Substitutions in a minibinder against a Bacillaceae N-acetyltransferase domain-containing protein

Target sequence: MNLIKRSSLKEMNPSQLELVLAWRNQFFVRSVMYQDEEITFEQHHKWFAGIQADHTKQVKVFYFDDQPMGVVQISLDEQNKRAEWGFYIGEPQAPRGIGKLMGYLAIEYIFQQLSVRKLCAEVLSINAKSVHYHKKLGFQVEGNLKGHILKENQSVDVILMSLFPKDWNEKRVDILKQIEGRII

Starting binder, 93 residues: MSEEIDKELLEYIKKALKQIKKFLKKYLKEKDESFRFFIEDRFEFLVEVVKEVKNKKELDEVKEEIKQFIILFKILFPGDDINKELEKIKNSI

Predicted complex (target, then binder):
């Protein structure tokens, strides 16, 4: 487990506000988000304050070799024991394929630590990479919100994807092997 | 089942190529390095998906476009470390 030992998820702290803002405002990150306009520092600070004030929201920073690489955001529906997640790699020079390692750690945390029975994702249909990665992590498509958003005056579908602990437990060993074969 | 998976992978390839084309044009016009990082990311994805296609004949529709964009990328960014994988993919299709 050398790759797992070299990685961690930690709570985002206030000293990382500017780093995470710079990551979020990079074109390769924001171009696949619901909102693809640049975010001001005031908006970003307000977002972080809202996360800190809401026990159902969590933001983790993903580290590899003690360097911050990416962000995982988790929203909990405690009544239904359901989570929604989103993530991105923000560091432009991150090792290739590091995003799947981040996804593995986050799903392990979500299912093992947060008592979640269902993990959900919403992926823009134009983000084929994210759809493919979610499927490789064991997510299944459960819905399609047709023409749900507008980007550059074009209708974009939103794909609803889900993962259950049983399916993750069956797949996680093989996924870890795939991760170890791709990074380095 | 394999044929259905390959057709799904072909659709991912088409979407990646559309984005690569769009942002290569933007990069050539604006020289913004964030477009380069986006193009790089999409080529990394393209490499992964092409490797997963089992029947390479499913790529006949797009293979010349893939090759042309790989050649252009290597000209623009000759020192990029993804170029070894891009050459392998170009030769495999």
């Amino acid at each position: 487990m050398n790759l797992i030992k070299r990685s961690s998820l930690k709570e985002m702290n206030p000293s990382q506000l500017e780093l995470v803002l710079a990551w979020r405002n990079q074109f390769f990150v924001r171009s696949v988000m619901y909102q693809d306009e640049e975010i001001t520092f005031e908006q970003h600070h307000k977002w972080f304050a809202g996360i800190q004030a809401d026990h159902t929201k969590q933001v983790k920073v993903f580290y590899f070799d003690d360097q911050p690489m990416g962000v995982v955001q988790i929203s909990l529906d405690e009544q239904n024991k359901r989570a929604e997640w989103g993530f991105y790699i923000g560091e432009p020079q991150a090792p290739r394929g590091i995003g799947k390692l981040m996804g593995y750690l986050a799903i392990e945390y979500i299912f093992q630590q947060l008592s979640v029975r269902k993990l959900c994702a919403e992926v823009l249909s134009i983000n084929a990479k994210s759809v493919h990665y979610h499927k490789k992590l064991g997510f299944q498509v459960e819905g399609n919100l047709k023409g749900h958003i507008l980007k550059e005056n074009q209708s974009v579908d939103v794909i609803l994807m889900s993962l259950f602990p049983k399916d993750w437990n069956e797949k996680r060993v093989d996924i870890l092997k795939q991760i170890e074969g791709r990074i380095i | 089942m394999s044929e259905e998976i390959d057709k799904e992978l072909l659709e991912y390839i088409k979407k990646a190529l559309k984005q690569i084309k769009k942002f290569l044009k933007k990069y050539l016009k604006e020289k913004d390095e964030s477009f380069r990082f986006f193009i790089e990311d999409r080529f990394e994805f393209l490499v992964e998906v092409v490797k997963e296609v089992k029947n390479k004949k499913e790529l006949d529709e797009v293979k010349e476009e893939i090759k042309q964009f790989i050649i252009l990328f290597k000209i623009l960014f000759p020192g990029d470390d993804i170029n070894k994988e891009l050459e392998k993919i170009k030769n495999s299709i």

Every structure and binding effect described here is a computational prediction, and none is a measurement.

Mutant 1 is F37L+D41E+F45V, all in the binder's second helix. F37 rests on target F28 and P92, D41 forms a salt bridge with target K129, and F45 covers target A128, K129 and H132. The predicted effect, relative to the starting design, is to reduce binding sharply. The mutant cannot be placed reliably on the target. Shrinking two aromatics while lengthening the acid may spoil the fit of this helix, though the effects cannot be separated. The start remains the running best.

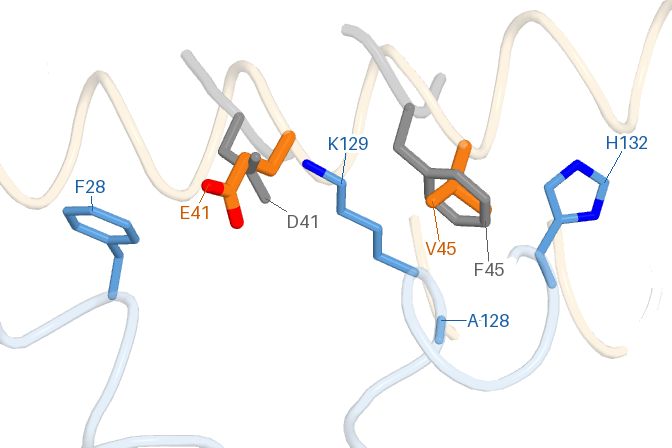
F45V and D41E near target F28, A128, K129 and H132, with old side chains gray, new ones orange and target residues blue. These views use one predicted model apiece and draw its polar contacts as dashes; a bond that most other predictions lack is treated as absent in the text.

Mutant 2 is F23S+F37Y. F23, in the first helix, lies against target F27, and F37 against target F28 and P92. The pair is predicted to improve binding. S23 only grazes F27, while Y37 keeps the contacts phenylalanine had. Tyrosine retains the flat ring that suits aromatic and proline partners, but no new interaction explains the gain. Both substitutions carry forward.

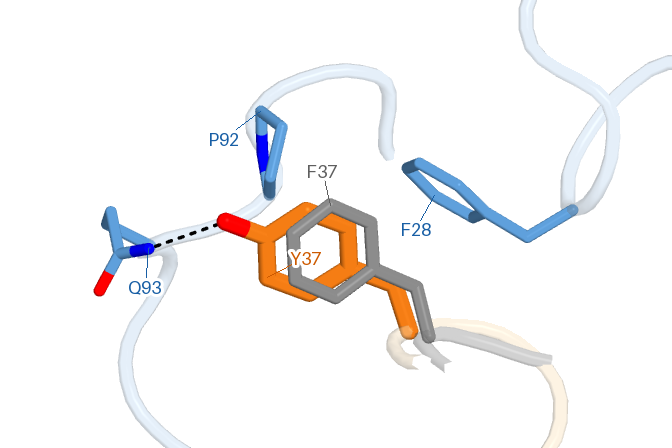
F37Y beside target F28, P92 and Q93.

Mutant 3 is K26Y+I82Y. K26, in the first helix, has no lasting contact with the target, and I82, in the fifth, just brushes target R96. Set against the running best, this mutant is a weaker predicted binder. Y26 reaches target F27 and Y82 lies against R96. Both are reasonable pairings for an aromatic ring, so the contacts do not account for the loss. The pair is dropped.

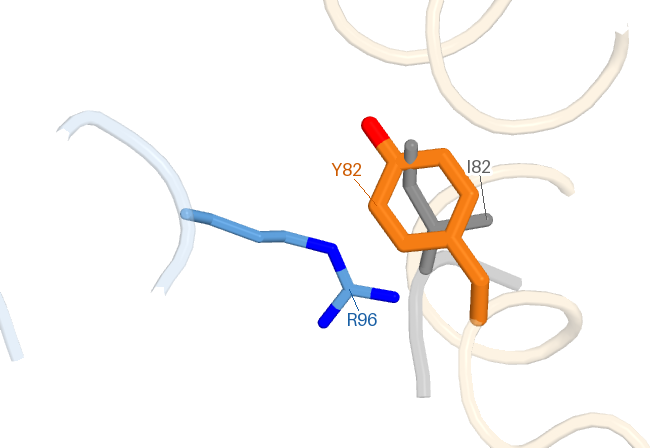
I82Y beside target R96.

Mutant 4 is S23W+F35A+D41N. S23 grazes target F27, F35 in the second helix sits against that same ring, and D41 pairs with target K129. Predicted affinity falls steeply from the running best, and no dependable binding position emerges. Asparagine is about the size of aspartate but uncharged, so losing the salt bridge is a plausible cause. The simultaneous reshaping around F27 could also contribute. Mutant 2 stays in place.

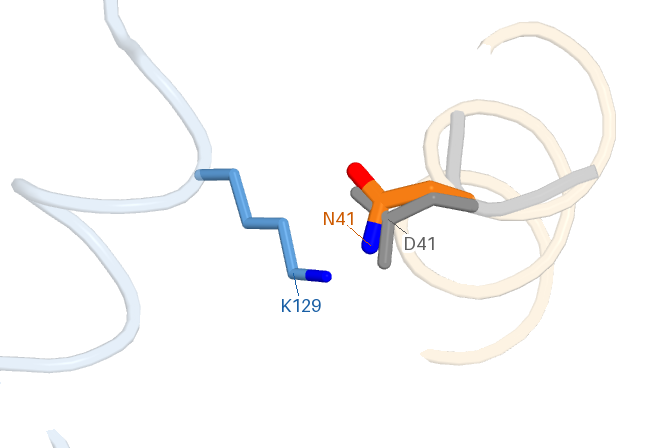
D41N near target K129, with the mutant laid onto the earlier design's pose.

Mutant 5 is L28I+S34R. Binder L28, in the first helix, makes no steady target contact, and S34, in the second, only skims target F27. What this mutant does to predicted binding, relative to the running best, is reduce it. I28 stays out of the interface, and R34 comes marginally within reach of target E38 without forming a salt bridge. These small differences leave the decline unexplained, and neither substitution is kept.

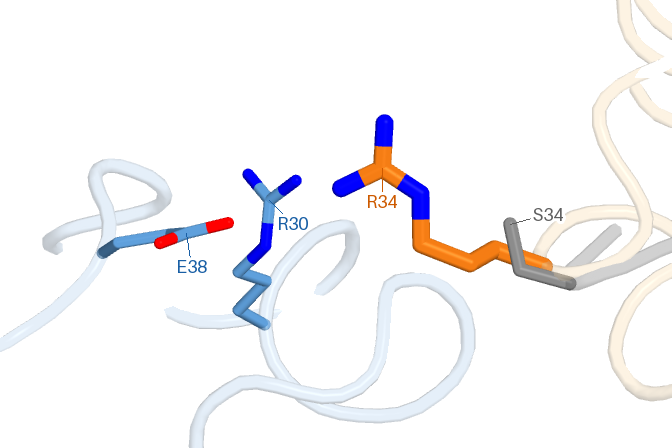
S34R with target R30 and E38.

Mutant 6 is S23W+I82Y. The old side chains make only glancing contacts, S23 with target F27 and I82 with target R96. The combination greatly weakens predicted binding compared with the running best, leaving the binder's position uncertain. D41 is intact here, so its salt bridge alone evidently cannot secure the complex. The two large rings may be hard to accommodate in this particular background. Mutant 2 is retained.

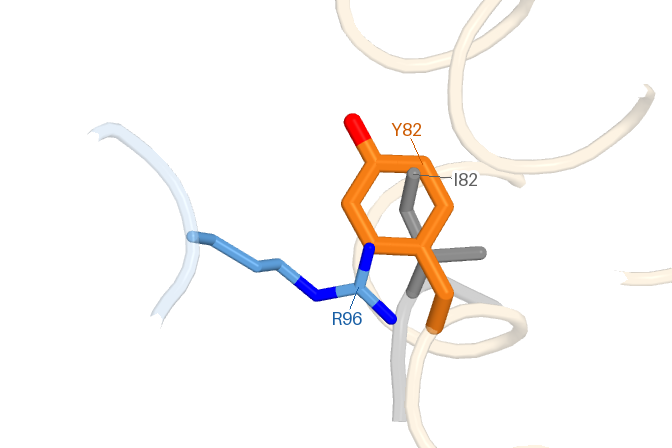
I82Y near target R96, with the mutant superimposed on the earlier design's pose.

Mutant 7 is E8P+Q19L, both in the first helix. E8 forms a salt bridge with target K135, and Q19 lightly touches target I126. Against the running best, this is a much weaker binder in the prediction. P8 loses the bridge, L19 merely brushes target V32, and the binder shifts. Binder S23 and F35 pick up target F28, but Y37 leaves it and F38 leaves target F27. Proline removes both a charge and a backbone hydrogen-bond donor, which could unsettle the helix, although Q19L may share the blame. Both are discarded.

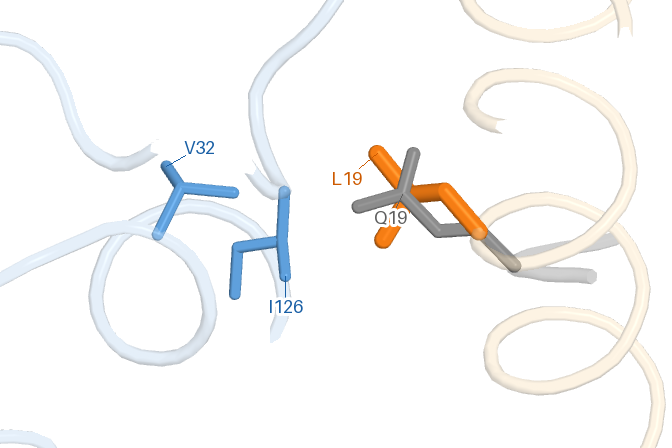
Q19L with target V32 and I126.

Mutant 8 is L24Q+K26Y+F35A. Neither L24 nor K26 holds a steady contact from the first helix, while F35 sits against target F27. Predicted affinity increases over the running best. Q24 remains off the interface, and both Y26 and A35 contact F27. Binder S23 settles against F27 too, F38 reaches target V32, and E40 gains a salt bridge with target R96. Trimming position 35 may let the target ring nestle closer to Y26, which would fit K26Y bringing no overall gain in mutant 3, where F35 was present. All three carry forward, with no way to credit one alone.

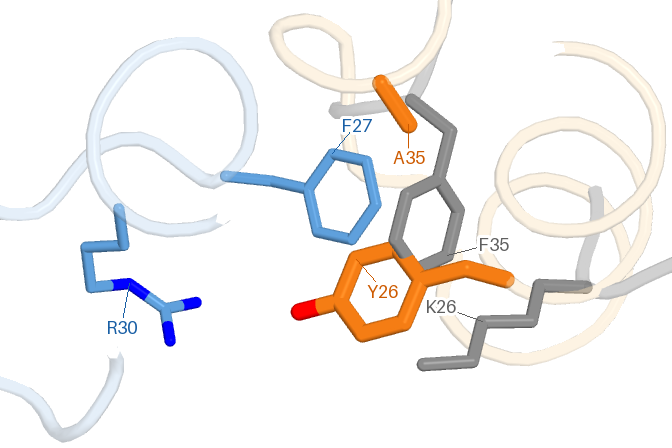
K26Y and F35A near target F27 and R30.

Mutant 9 is I71D+S92A, in the binder's fourth and fifth helices. Neither old residue has a lasting target contact. The predicted effect on binding, relative to the running best, is essentially nothing. The new residues also stay clear of the target, which probably explains why even exchanging a hydrophobic side chain for an acid is tolerated. Mutant 8 remains the running best.

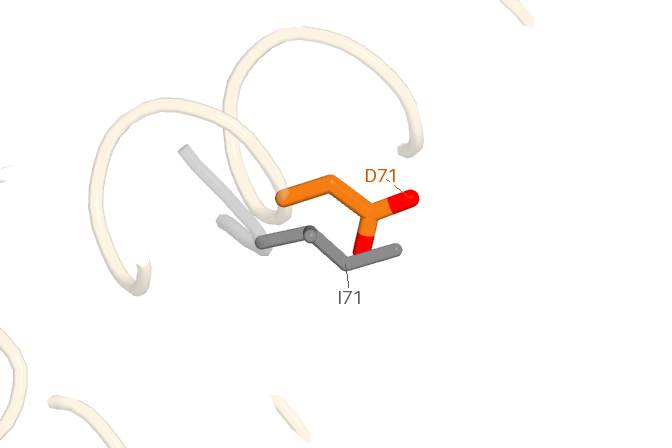
I71D, with no target residue close enough to be drawn.

Mutant 10 is D41L+E48R, both in the second helix. D41 touches target F28 and bridges to K129, while E48 lies against target H132 and bridges to K100 and R182. The pair severely weakens predicted binding compared with the running best, and no trustworthy arrangement is found. The likely reason is electrostatic: leucine cannot balance the charge of K129, and arginine puts a positive charge among basic target residues. Neither is kept.

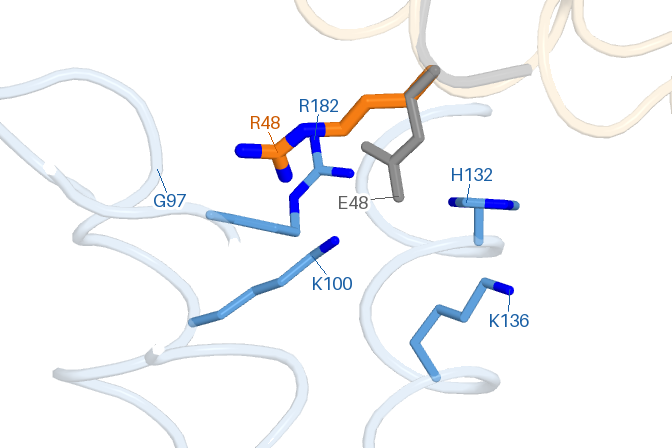
E48R among target G97, K100, H132, K136 and R182, with the mutant laid onto the earlier design's pose.

Mutant 11 is S23W+D41N+I82Y. S23 now contacts target F27, D41 contacts target F28 and pairs with K129, and I82 rests on target R96. Set against the running best, this mutant is a far weaker predicted binder, with no reliable placement. It repeats both the charge loss of mutant 4 and the added bulk of mutant 6, so this result alone cannot distinguish them. Mutant 8 stays.

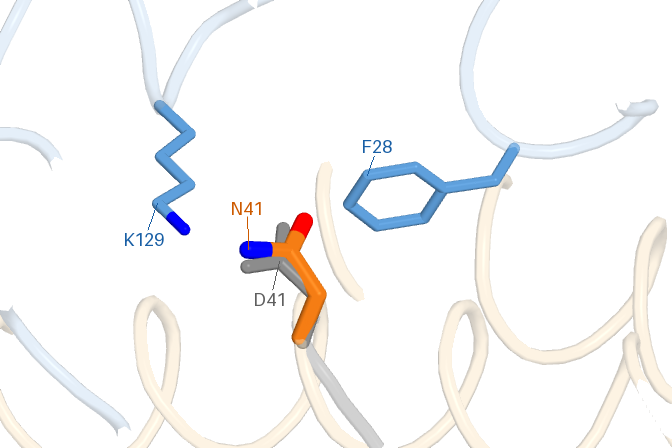
D41N near target F28 and K129, with the mutant overlaid on the earlier design's pose.

Mutant 12 is S23W+I82Y, again replacing the serine against target F27 and the isoleucine against target R96. Predicted affinity increases, with the running best as reference. W23 spans target F27 and F28 and hydrogen-bonds to S31, as a broad ring with an NH group can, while Y82 lies along R96. Binder Y26 and D32 gain target F28, and S34 trades a hydrogen bond to the F27 backbone for one to target Q26. Binder A35 and F38 let go of F27. Both substitutions carry forward.

This pair fared very badly in mutant 6, so its benefit depends on L24Q+K26Y+F35A, perhaps because the smaller A35 leaves room for the rings to rearrange. Mutant 11 differs from this one only by D41N, which isolates that substitution as highly damaging in this background.

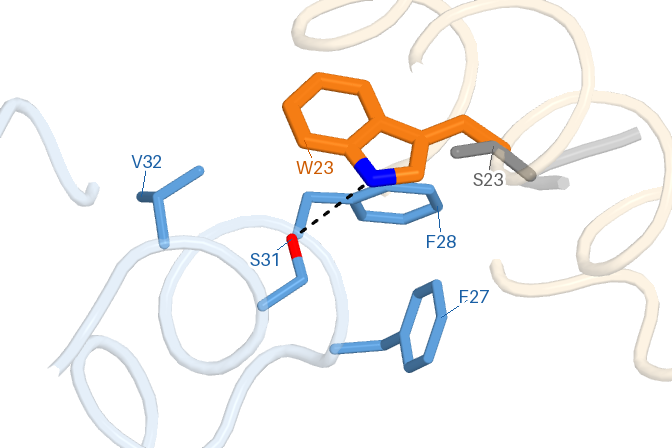
S23W with target F27, F28, S31 and V32.

Mutant 13 is F38Q+E52P, both in the second helix. F38 sits against target Q26, F28 and V29, while E52 hydrogen-bonds to target H132 and bridges to K136. What this does to predicted binding, relative to the running best, is reduce it greatly. Q38 keeps F28 and hydrogen-bonds to the backbone of target I89, but P52 has no steady contact. Binder W23 and Y37 find additional partners, while Y12 loses target H132 and K15 loses S125 and A128. Removing a ring and an acid, with proline possibly distorting the helix, seems to loosen the first helix's hold as well. The pair is dropped.

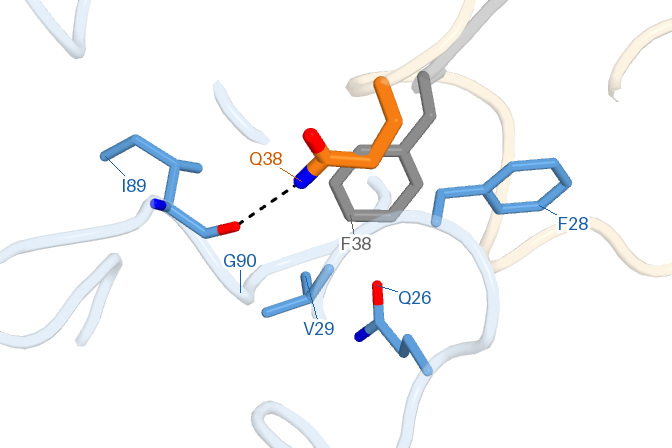
F38Q with target Q26, F28, V29, I89 and G90.

Mutant 14 is A35F+R42D, also in the second helix. A35 touches target F28, and R42 lies against target K129 despite their like charges. The pair weakens predicted binding compared with the running best. F35 contacts target Q26 and F28, D42 forms a salt bridge with K129, and binder S34 and Y37 gain contacts on the target loop around P92. However, binder W23 loses its bond to target S31, K22 its bridge to E152, and Y12 its contact with V131. The restored bulk or the new charge pairing may pull the binder out of register. Mutant 12 stays.

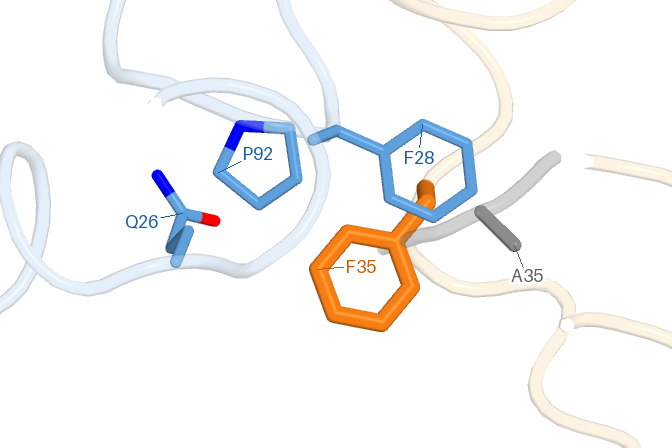
A35F with target Q26, F28 and P92.

Mutant 15 is Y12F+F38Y+E52T. Y12, in the first helix, covers target A128, V131 and H132 and hydrogen-bonds to K135. F38 contacts target Q26, F28 and V29, and E52 engages target H132 and K136. Against the running best, this is a weaker predicted binder. F12 keeps the packing but lacks the hydroxyl for K135, T52 makes no lasting contact, and binder E48 slips off H132. Y38 keeps its neighbors and adds hydrogen bonds to target Q26 and the I89 and G90 backbone. The losses along the target's H132 helix apparently outweigh those gains, and none of the three is kept.

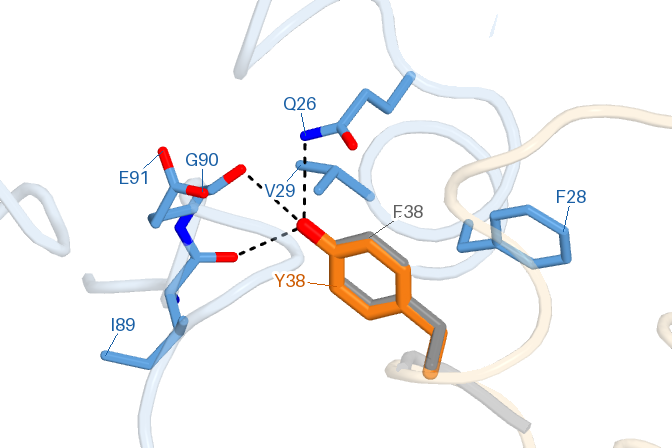
F38Y with target Q26, F28, V29, I89, G90 and E91.

Mutant 16 is D32P+Y37R. D32, in the loop before the second helix, touches target F28, and Y37 lies on target I89, P92 and A94. Predicted affinity drops sharply from the running best. P32 loses its contact, and R37 touches F28 and P92 but not I89 or A94. Binder S34 leaves target P92 and R42 leaves K129, which a new bridge from binder D80 to target R96 does not offset. A charged, flexible side chain probably suits this nonpolar patch poorly, and proline may also reshape the loop. Both are discarded.

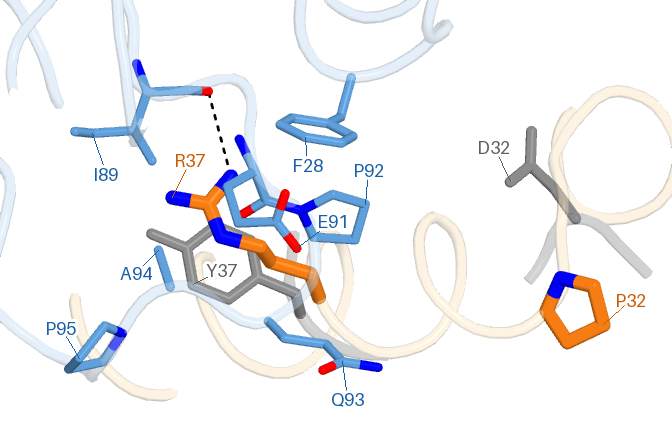
Y37R and D32P with target F28, I89 and the loop from E91 to P95.

Mutant 17 is E8Q+D41N+E48D. These acids bridge to target K135, K129 and K100 respectively, and E48 also rests on target H132. The predicted effect on binding, relative to the running best, is a large reduction, with no credible placement of the binder. The substitutions look conservative, but two remove a charge and the third shortens an acid's reach. Given mutants 11 and 12, D41N could be enough to explain the result. None is carried forward.

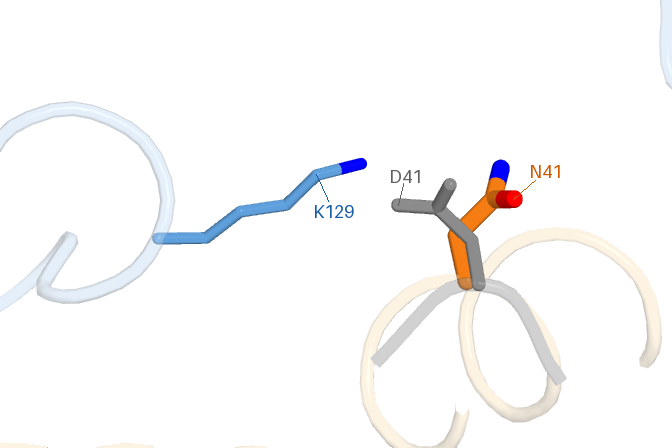
D41N near target K129, with the mutant laid onto the earlier design's pose.

The overall best is mutant 12, which is F23W+L24Q+K26Y+F35A+F37Y+I82Y relative to the start. Its predicted binding is far better than the starting design's, and its interface is modelled with confidence.

Final sequence: MSEEIDKELLEYIKKALKQIKKWQKYYLKEKDESARYFIEDRFEFLVEVVKEVKNKKELDEVKEEIKQFIILFKILFPGDDYNKELEKIKNSI

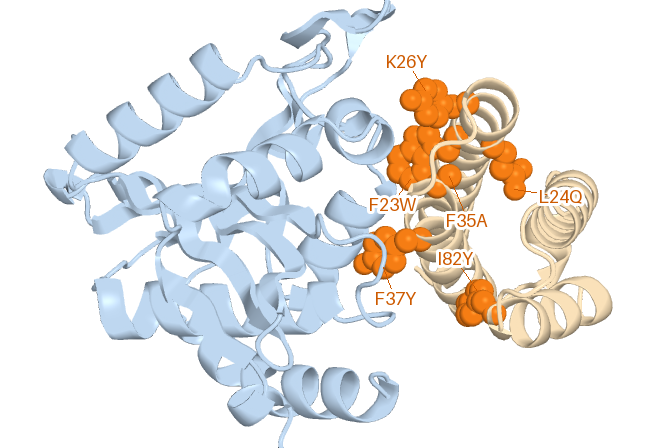
The whole final complex, with the target pale blue, the binder pale orange and side chains that differ from the start as orange spheres.

The predictions favor aromatic side chains on this target's exposed nonpolar patches. Binder W23, Y26 and F38 gather around target F27 and F28, with a small alanine at 35 alongside. Y37 covers the target's I89, P92 and A94, Y12 and F45 cover the A128 to H132 surface, and Y82 lies along R96.

They also favor acids facing the target's basic residues. The clearest case is binder D41 against target K129: every mutant that replaces it, even with glutamate, loses a reliable placement. Binder E8 with target K135, E48 with K100, E52 with K136, and E40 and D81 with R96 extend the pattern, although none is tested alone.

The substitutions to avoid, on these predictions, are those that neutralize or reverse the acids, put proline at interface positions, or trade the rings at 37, 38 and 45 for nonaromatic side chains, bearing in mind that all of these occur in combinations. An added salt bridge or hydrogen bond is no guarantee of a gain, and large rings at 23 and 82 are favored only once positions 24, 26 and 35 have been changed as a group.